# A nanobody against an Alistipes thioesterase family protein

Target, a thioesterase family protein from Alistipes: MARKTEIPIQKRFSDVDSFHHVNNVSQQMYFDVGKVDYYRRVLGEDVLFDRLRIITVATSTSYLGQIRLEDEIAVTTVASKVGNKSVTLAQQLIHTAADGSRRVCSESTSVMVAFDFAAQQAVPVPDAWRKRMLGDGTDSSHSR

Starting nanobody (both chains numbered sequentially): EVQLVESGGGLVQAGGSLRLSCVASGIGANLDVMAWYRQPPGNERDWVATIPDDITMYADSVKGRFTVSRDNAKNTLYLQMNSLEPEDTATYYCWDIDEDIWGQGTLVTVSS

In silico complex, binder last:
């Protein structure tokens, strides 16, 4: 079962436009917060600062509903696909209402590549990352 | 090893259409995570479209005019290009992102 993370987002007054709705640029920053949180908790520690990193090659976002400054929001992140050298991350920006109901305000999909900055090339996703992203790490079936 | 071969390029007048093909071959070849890029003469390579799984991401300059599709039975990725403009003149490349393999490209020339 793929590991899914969720992180609450604290908004700032500058995140909203003059109609009190969170703008699209701020929502992209929230998705980035979700990615950093996911890297830390799922891939481990210092993936952002080490030689071996994960970089974005393409992103697509759908803005499905408006978000007001007072709305409680969080970003969820999960790996929807882990290939040989690539990872596809699926993210949702979710509003939780006072009664506990939840709605998806935006969705974002990012194609990422495992990258060795010293060698300047894409590399296979490390087995340790694959195990942590997919939730058990016991897949020794050898997809032969 | 996965290999990609693009085809379908050629000379076309502005307003016309072309369909490019990218055939993937070799052990383990698939079309799961693919992209199209283009390189205009004398310029850097520009992103055109990326296809993770079941959604397609397009550059703004081609939205509504270009469509990507797959034929998994033939291991072929297509780029349907409509309403072509001289600015679309470029060598078009497909990229297997997961294997980090590029094709050799196919030249598209759009005359005014």
């Amino acid at each position: 079962m793929a590991r899914k993370t969720e992180i609450p987002i604290q908004k700032r007054f500058s995140d909203v436009d003059s109609f009190h709705h969170v703008n699209n640029v701020s929502q992209q920053m929230y998705f980035d917060v979700g990615k950093v949180d996911y890297y830390r908790r799922v891939l481990g520690e210092d993936v952002l600062f080490d030689r071996l990193r994960i970089i974005t090659v393409a992103t697509s976002t759908s803005y499905l509903g408006q978000i007001r400054l007072e709305d409680e929001i969080a970003v969820t992140t999960v790996a929807s696909k882990v290939g040989n050298k690539s990872v596809t991350l699926a993210q949702q920006l979710i509003h939780t209402a006072a009664d506990g109901s939840r709605r998806v305000c935006s969705e974002s999909t990012s194609v990422m590549v495992a990258f060795d900055f010293a060698a300047q090339q894409a590399v296979p996703v490390p087995d340790a990352w694959r195990k942590r992203m997919l939730g058990d790490g016991t897949d020794s079936s050898h997809s032969r | 090893e996965v290999q990609l071969v693009e085809s379908g390029g050629g000379l076309v007048q502005a307003g016309g259409s072309l369909r490019l093909s990218c055939v993937a071959s070799g052990i383990g070849a698939n079309l799961d995570v693919m992209a199209w890029y283009r390189q205009p003469p004398g310029n850097e390579r520009d992103w055109v479209a990326t296809i993770p799984d079941d959604i397609t991401m397009y550059a703004d300059s081609v939205k509504g005019r270009f469509t990507v599709s797959r034929d998994n039975a033939k291991n072929t990725l297509y780029l349907q290009m409509n309403s072509l403009e001289p600015e679309d003149t470029a060598t078009y490349y497909c990229w297997d992102i997961d294997e980090d393999i590029w094709g050799q490209g196919t030249l598209v020339t759009v005359s005014s």

All structures and effects described here come from computational prediction, and none has been measured.

## Variant 1

Problem: Binder I97, in CDR3, lightly touches target V57, S86, V111 and V113. Is I97T predicted to be a better binder than the starting design, our first incumbent?

Solution: No, a far poorer one, with no reliable pose. Threonine's smaller, polar side chain probably suits this valine-rich patch badly.

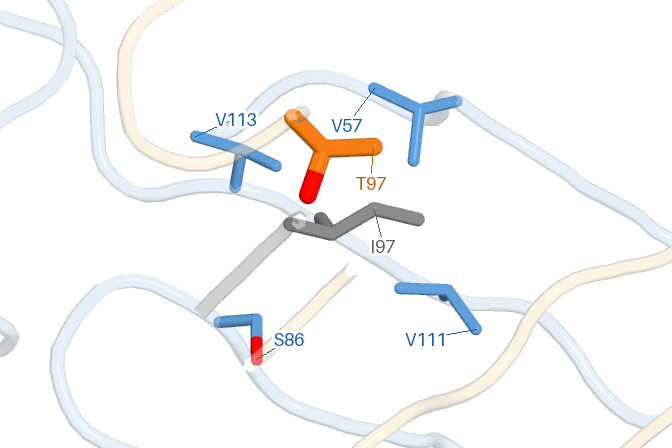
I97T beside target V57, S86, V111 and V113, with the old side chain gray, the new one orange and target residues blue. Dashes in these pictures mark polar contacts in a single prediction; the description keeps to bonds found in a majority of the models.

## Variant 2

Problem: Binder T50, in CDR2, rests against target A58 and V111. Does T50Y weaken predicted binding?

Solution: Yes, it does, and the model cannot place the binder confidently. The tyrosine ring may be too bulky here, so T50 stays.

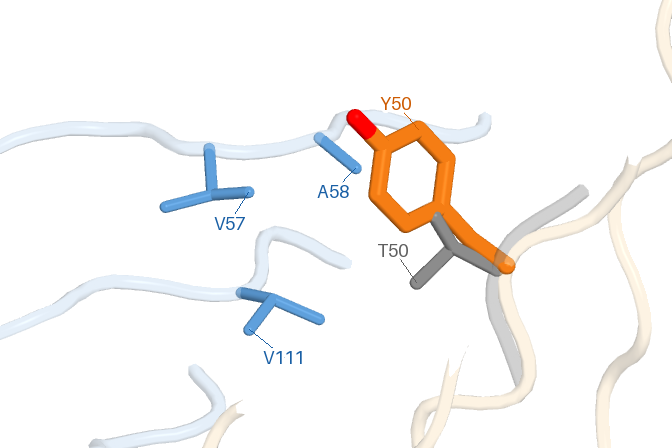
T50Y beside target V57, A58 and V111.

## Variant 3

Problem: Binder D98, in CDR3, lies against target G83 and N84, and hydrogen-bonds to S86 and the backbone of N84, K85 and S86. Is D98G with I97L, beside the target's valines, predicted to bind more strongly?

Solution: No, it appears to bind far more weakly, without a dependable pose. Glycine cannot make aspartate's side-chain bonds, though either mutation could contribute.

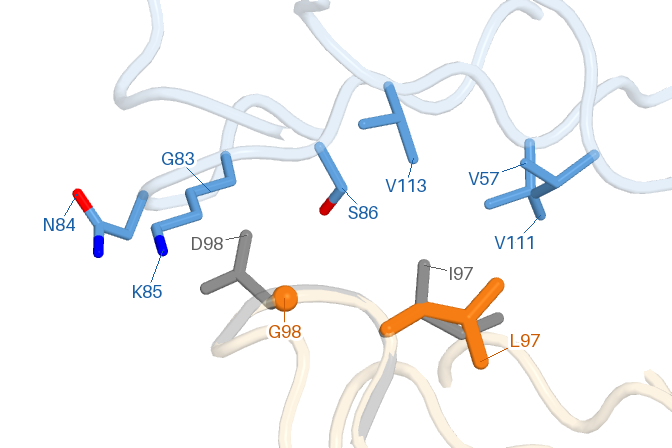
D98G and I97L, overlaid on the earlier pose, near target V57, G83 to S86, V111 and V113.

## Variant 4

Problem: Binder D53, in CDR2, grazes target S80 and K81, while D98 holds the loop around target N84. Evaluate the effect of D53Y with D98S on affinity.

Solution: Predicted affinity falls sharply, and the pose is uncertain. Serine probably cannot replace the carboxylate's bonds, but D53Y may share the blame.

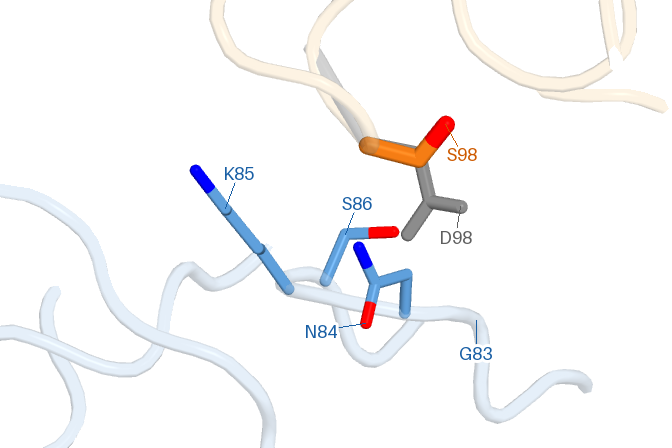
D98S, overlaid on the earlier pose, near target G83 to S86.

## Variant 5

Problem: Binder P52, in CDR2, contacts target V111. Is P52K expected to be a better binder than the incumbent?

Solution: No, a poorer one, with no convincing placement. A long, positive side chain may fit badly beside nonpolar V111 and near the target's own K81.

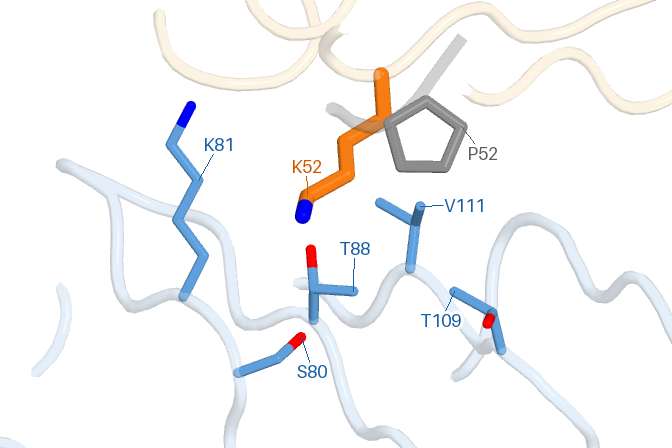
P52K beside target S80, K81, T88, T109 and V111.

## Variant 6

Problem: Binder I97 brushes target S86 and three valines. Does I97L alone make a weaker binder?

Solution: Yes, it is predicted to be weaker, and its pose is unreliable. Leucine is similarly hydrophobic but branches differently, suggesting that shape matters too.

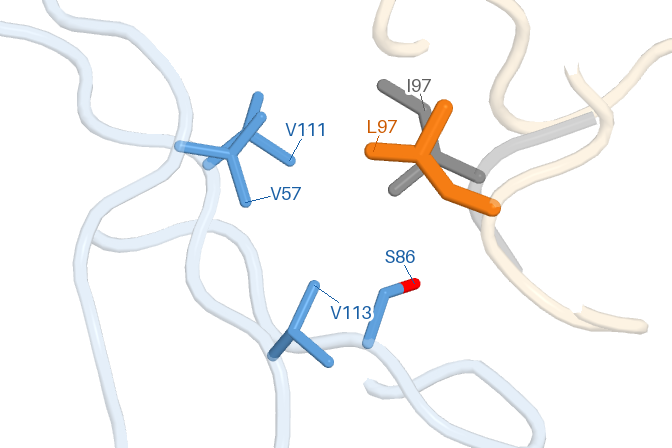
I97L beside target V57, S86, V111 and V113.

## Variant 7

Problem: Binder D54, in CDR2, makes no consistent target contact. Is D54S predicted to bind more strongly?

Solution: No, it appears comparable. Serine also stays clear of the target, which probably explains the tolerance. The incumbent keeps D54.

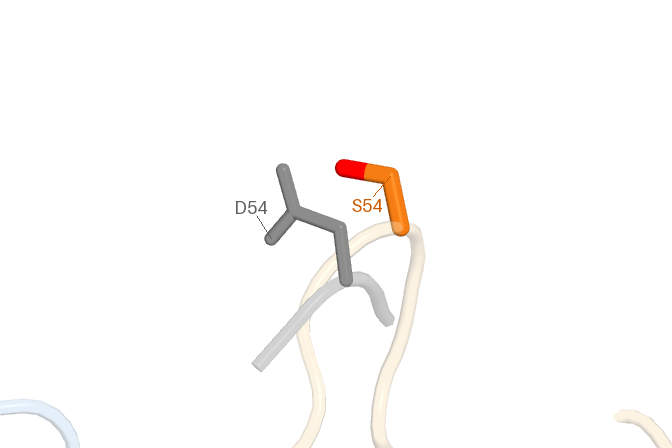
D54S, with no target residue close enough to draw.

## Variant 8

Problem: Binder D32, in CDR1, lies against target K81. Evaluate the effect of D32E on affinity.

Solution: There is no discernible effect on predicted affinity. The longer glutamate forms a salt bridge with K81, but competition from water may limit its value. D32 stays.

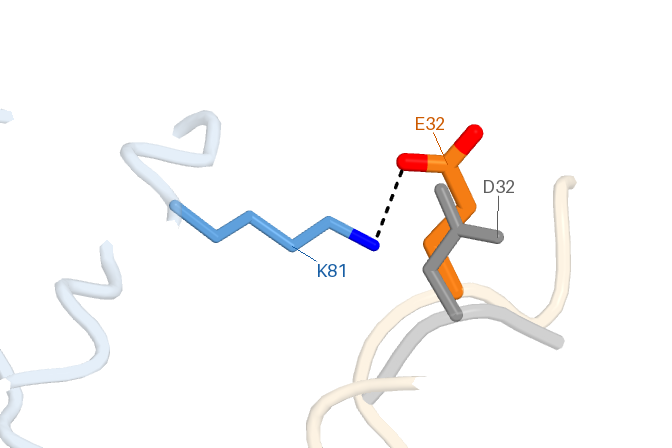
D32E beside target K81.

## Variant 9

Problem: Binder D98 hydrogen-bonds to the target backbone from N84 to S86. Is D98Q predicted to be a better binder?

Solution: No, a much poorer one, lacking a trustworthy pose. Glutamine can hydrogen-bond, but it is longer and neutral, whereas backbone NH groups probably favor a compact, negative partner.

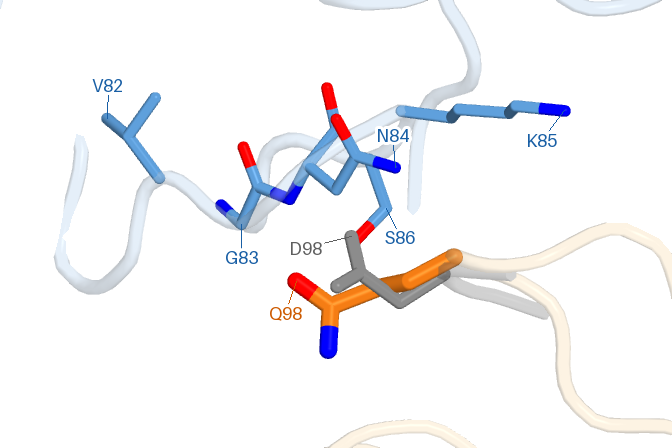
D98Q, overlaid on the earlier pose, near target V82 to S86.

## Variant 10

Problem: Binder D98 also sits against target G83 and N84. Does D98F weaken predicted binding?

Solution: Yes, greatly, and no clear pose emerges. Phenylalanine's ring cannot replace the hydrogen bonds and probably crowds the loop.

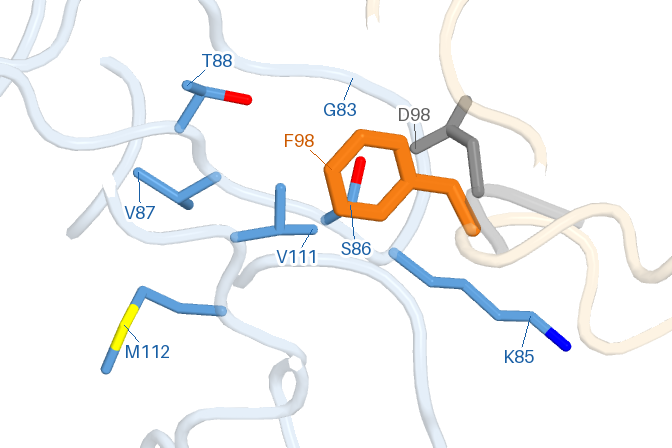
D98F, overlaid on the earlier pose, near target G83, K85 to T88, V111 and M112.

## Variant 11

Problem: Binder D100, in CDR3, has marginal contact with target K85 and A122. Is D100T predicted to bind more strongly?

Solution: No, it appears to bind more weakly, with an uncertain pose. Such light contacts explain little, though losing a negative charge near K85 may matter.

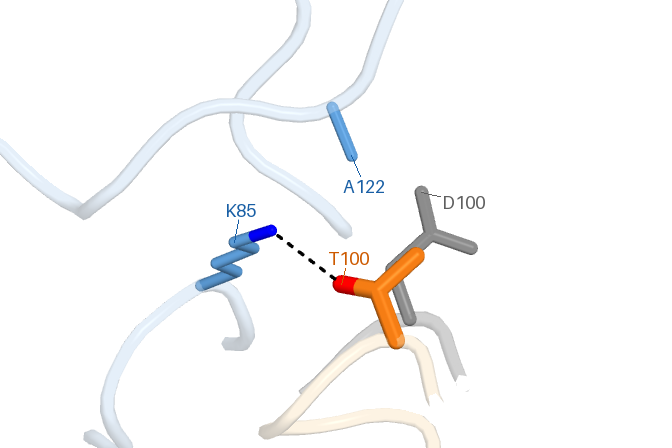
D100T beside target K85 and A122.

## Variant 12

Problem: Binder D32 touches target K81, and D98 bonds to target N84, K85 and S86. Evaluate D32L with D98Y.

Solution: Predicted affinity drops steeply, and the binder has no reliable placement. Losing D98 could suffice, judging by the earlier variants, so the effect of D32L is unknown.

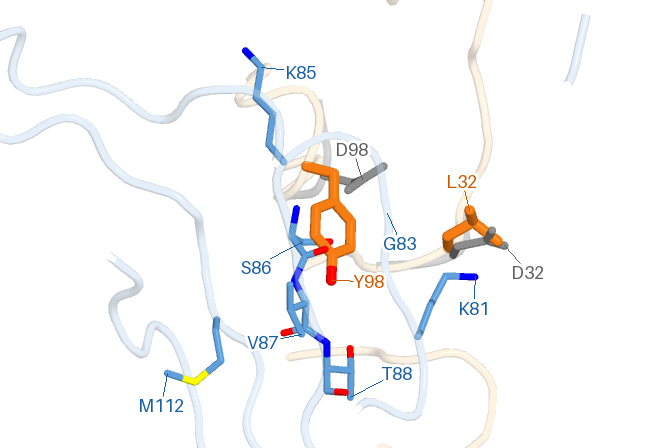
D98Y and D32L, overlaid on the earlier pose, near target K81, G83, K85 to T88 and M112.

## Variant 13

Problem: Binder V33, in CDR1, presses against target K81. Is V33S expected to be a better binder?

Solution: No, a far poorer one, without a credible pose. Valine probably covers the hydrocarbon stem of the lysine, which small, polar serine does poorly.

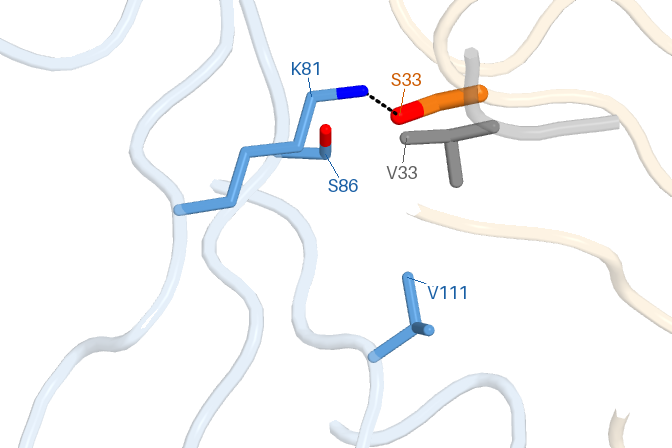
V33S beside target K81, S86 and V111.

## Variant 14

Problem: Binder T50 meets target A58 and V111. Does T50V make a weaker binder?

Solution: Not weaker; it is predicted to be stronger and becomes the incumbent. V50 keeps both contacts, and the backbone of binder P52 gains a hydrogen bond to target K81. Swapping a hydroxyl for a methyl probably suits the nonpolar surface while avoiding tyrosine's bulk.

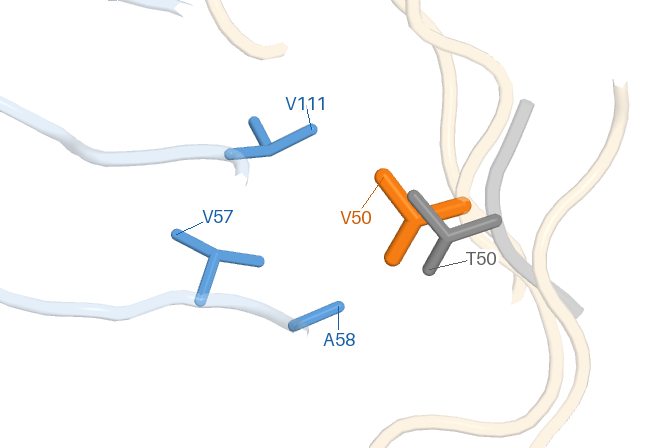
T50V beside target V57, A58 and V111.

## Variant 15

Problem: Binder T56, in CDR2, has no persistent target contact. Is T56L predicted to bind more strongly than the incumbent?

Solution: Yes, it appears to, and it is carried forward. L56 also lacks steady contact. Binder D53 now leans against target K81, which loses a salt bridge to binder D32 and the bond to P52's backbone. These shifts do not clearly explain the gain, which may reflect CDR2 settling differently.

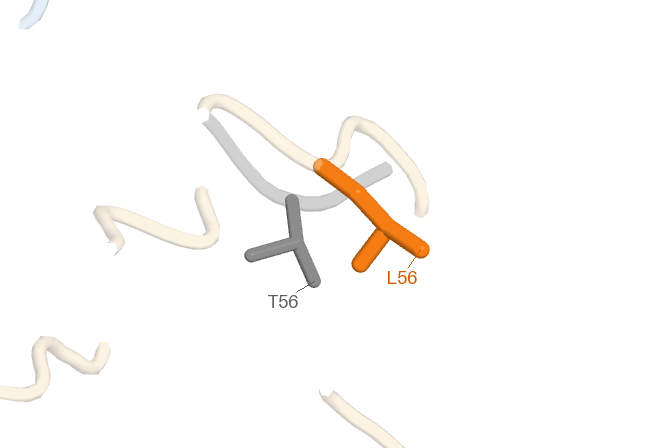
T56L, with no target residue close enough to draw.

## Variant 16

Problem: In the incumbent's CDR2, P52 contacts target T88 and V111, and I55 grazes target T109. Evaluate P52V with I55K.

Solution: Predicted affinity increases, making this the incumbent. V52 keeps the V111 contact, and K55 only brushes T109. Compact, nonpolar valine plausibly suits position 52 better than lysine, but neither mutation can be credited alone.

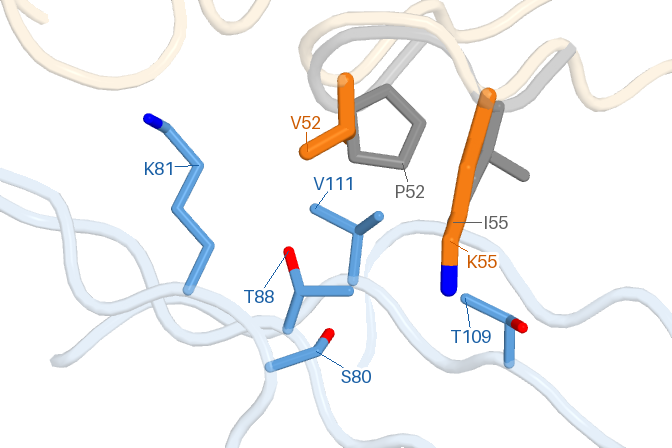
P52V and I55K near target S80, K81, T88, T109 and V111.

## Variant 17

Problem: Binder E99, in CDR3, lightly touches target N84 and K85. Is E99I predicted to be a better binder than the incumbent?

Solution: No, a poorer one, so E99 stays. I99 keeps the light contacts, while the backbone of binder D98 trades a hydrogen bond to N84 for one to K85's backbone. That shift, or the lost charge near K85, may be responsible.

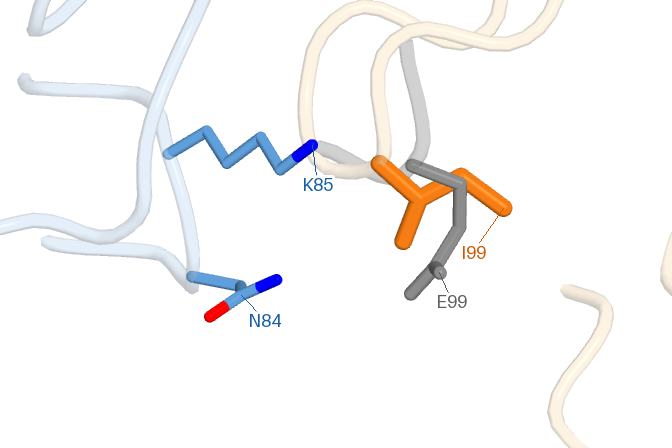
E99I beside target N84 and K85.

## Variant 18

Problem: Binder D98 retains its hydrogen bonds to target N84, K85 and S86. Does D98L weaken predicted binding?

Solution: Yes, severely, leaving the pose unresolved. Leucine resembles aspartate in shape but its side chain cannot hydrogen-bond, suggesting that the carboxylate itself is needed.

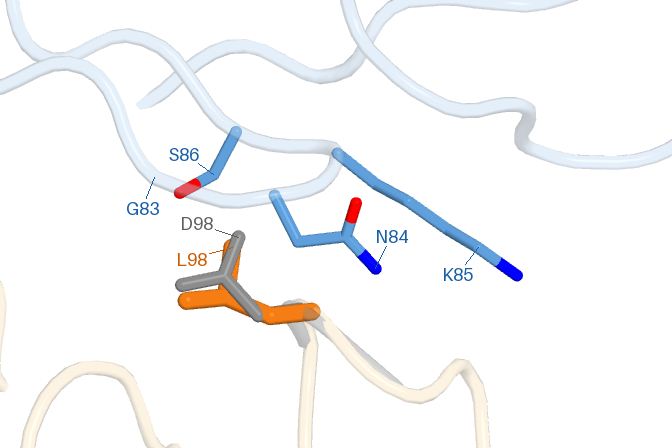
D98L, overlaid on the earlier pose, near target G83 to S86.

## What the predictions favor

The best design is variant 16, carrying T50V, P52V, I55K and T56L. It is predicted to bind far better than the start, with moderate confidence in its interface.

Final sequence: EVQLVESGGGLVQAGGSLRLSCVASGIGANLDVMAWYRQPPGNERDWVAVIVDDKLMYADSVKGRFTVSRDNAKNTLYLQMNSLEPEDTATYYCWDIDEDIWGQGTLVTVSS

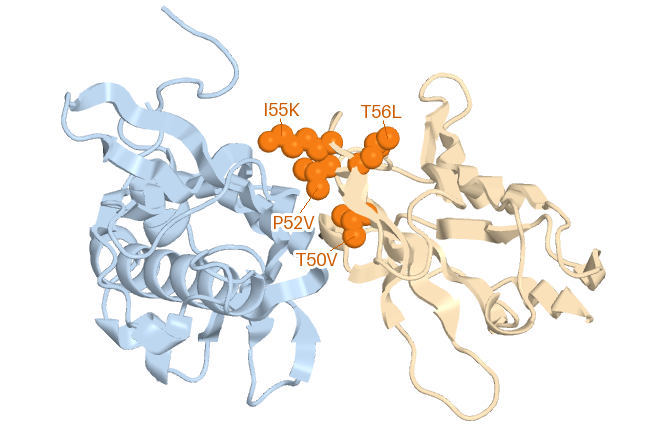
The final complex, with the target pale blue, the binder pale orange and the changed side chains as orange spheres.

The predictions favor aspartate at binder position 98, bonded to target N84, K85 and S86. Every variant replacing it fares far worse.

Around target V57, A58 and V111, they favor fitted nonpolar side chains: binder V50, V52 and I97. Binder M57 spans target A58 to S60, T109 and V111, binder Y37 and W95 meet V57, and W47 meets A58, though these four are untested.

Target K81 is met by binder V33 and by a salt bridge from binder D53. Acids at binder 99 and 100, near target K85, are preferred to the replacements tried. L56 helps without steady contact, and K55 is favored only in combination with V52.

The predictions argue against replacing the binder's D98 or I97, and against putting a bulky ring at 50, lysine at 52 or serine at 33.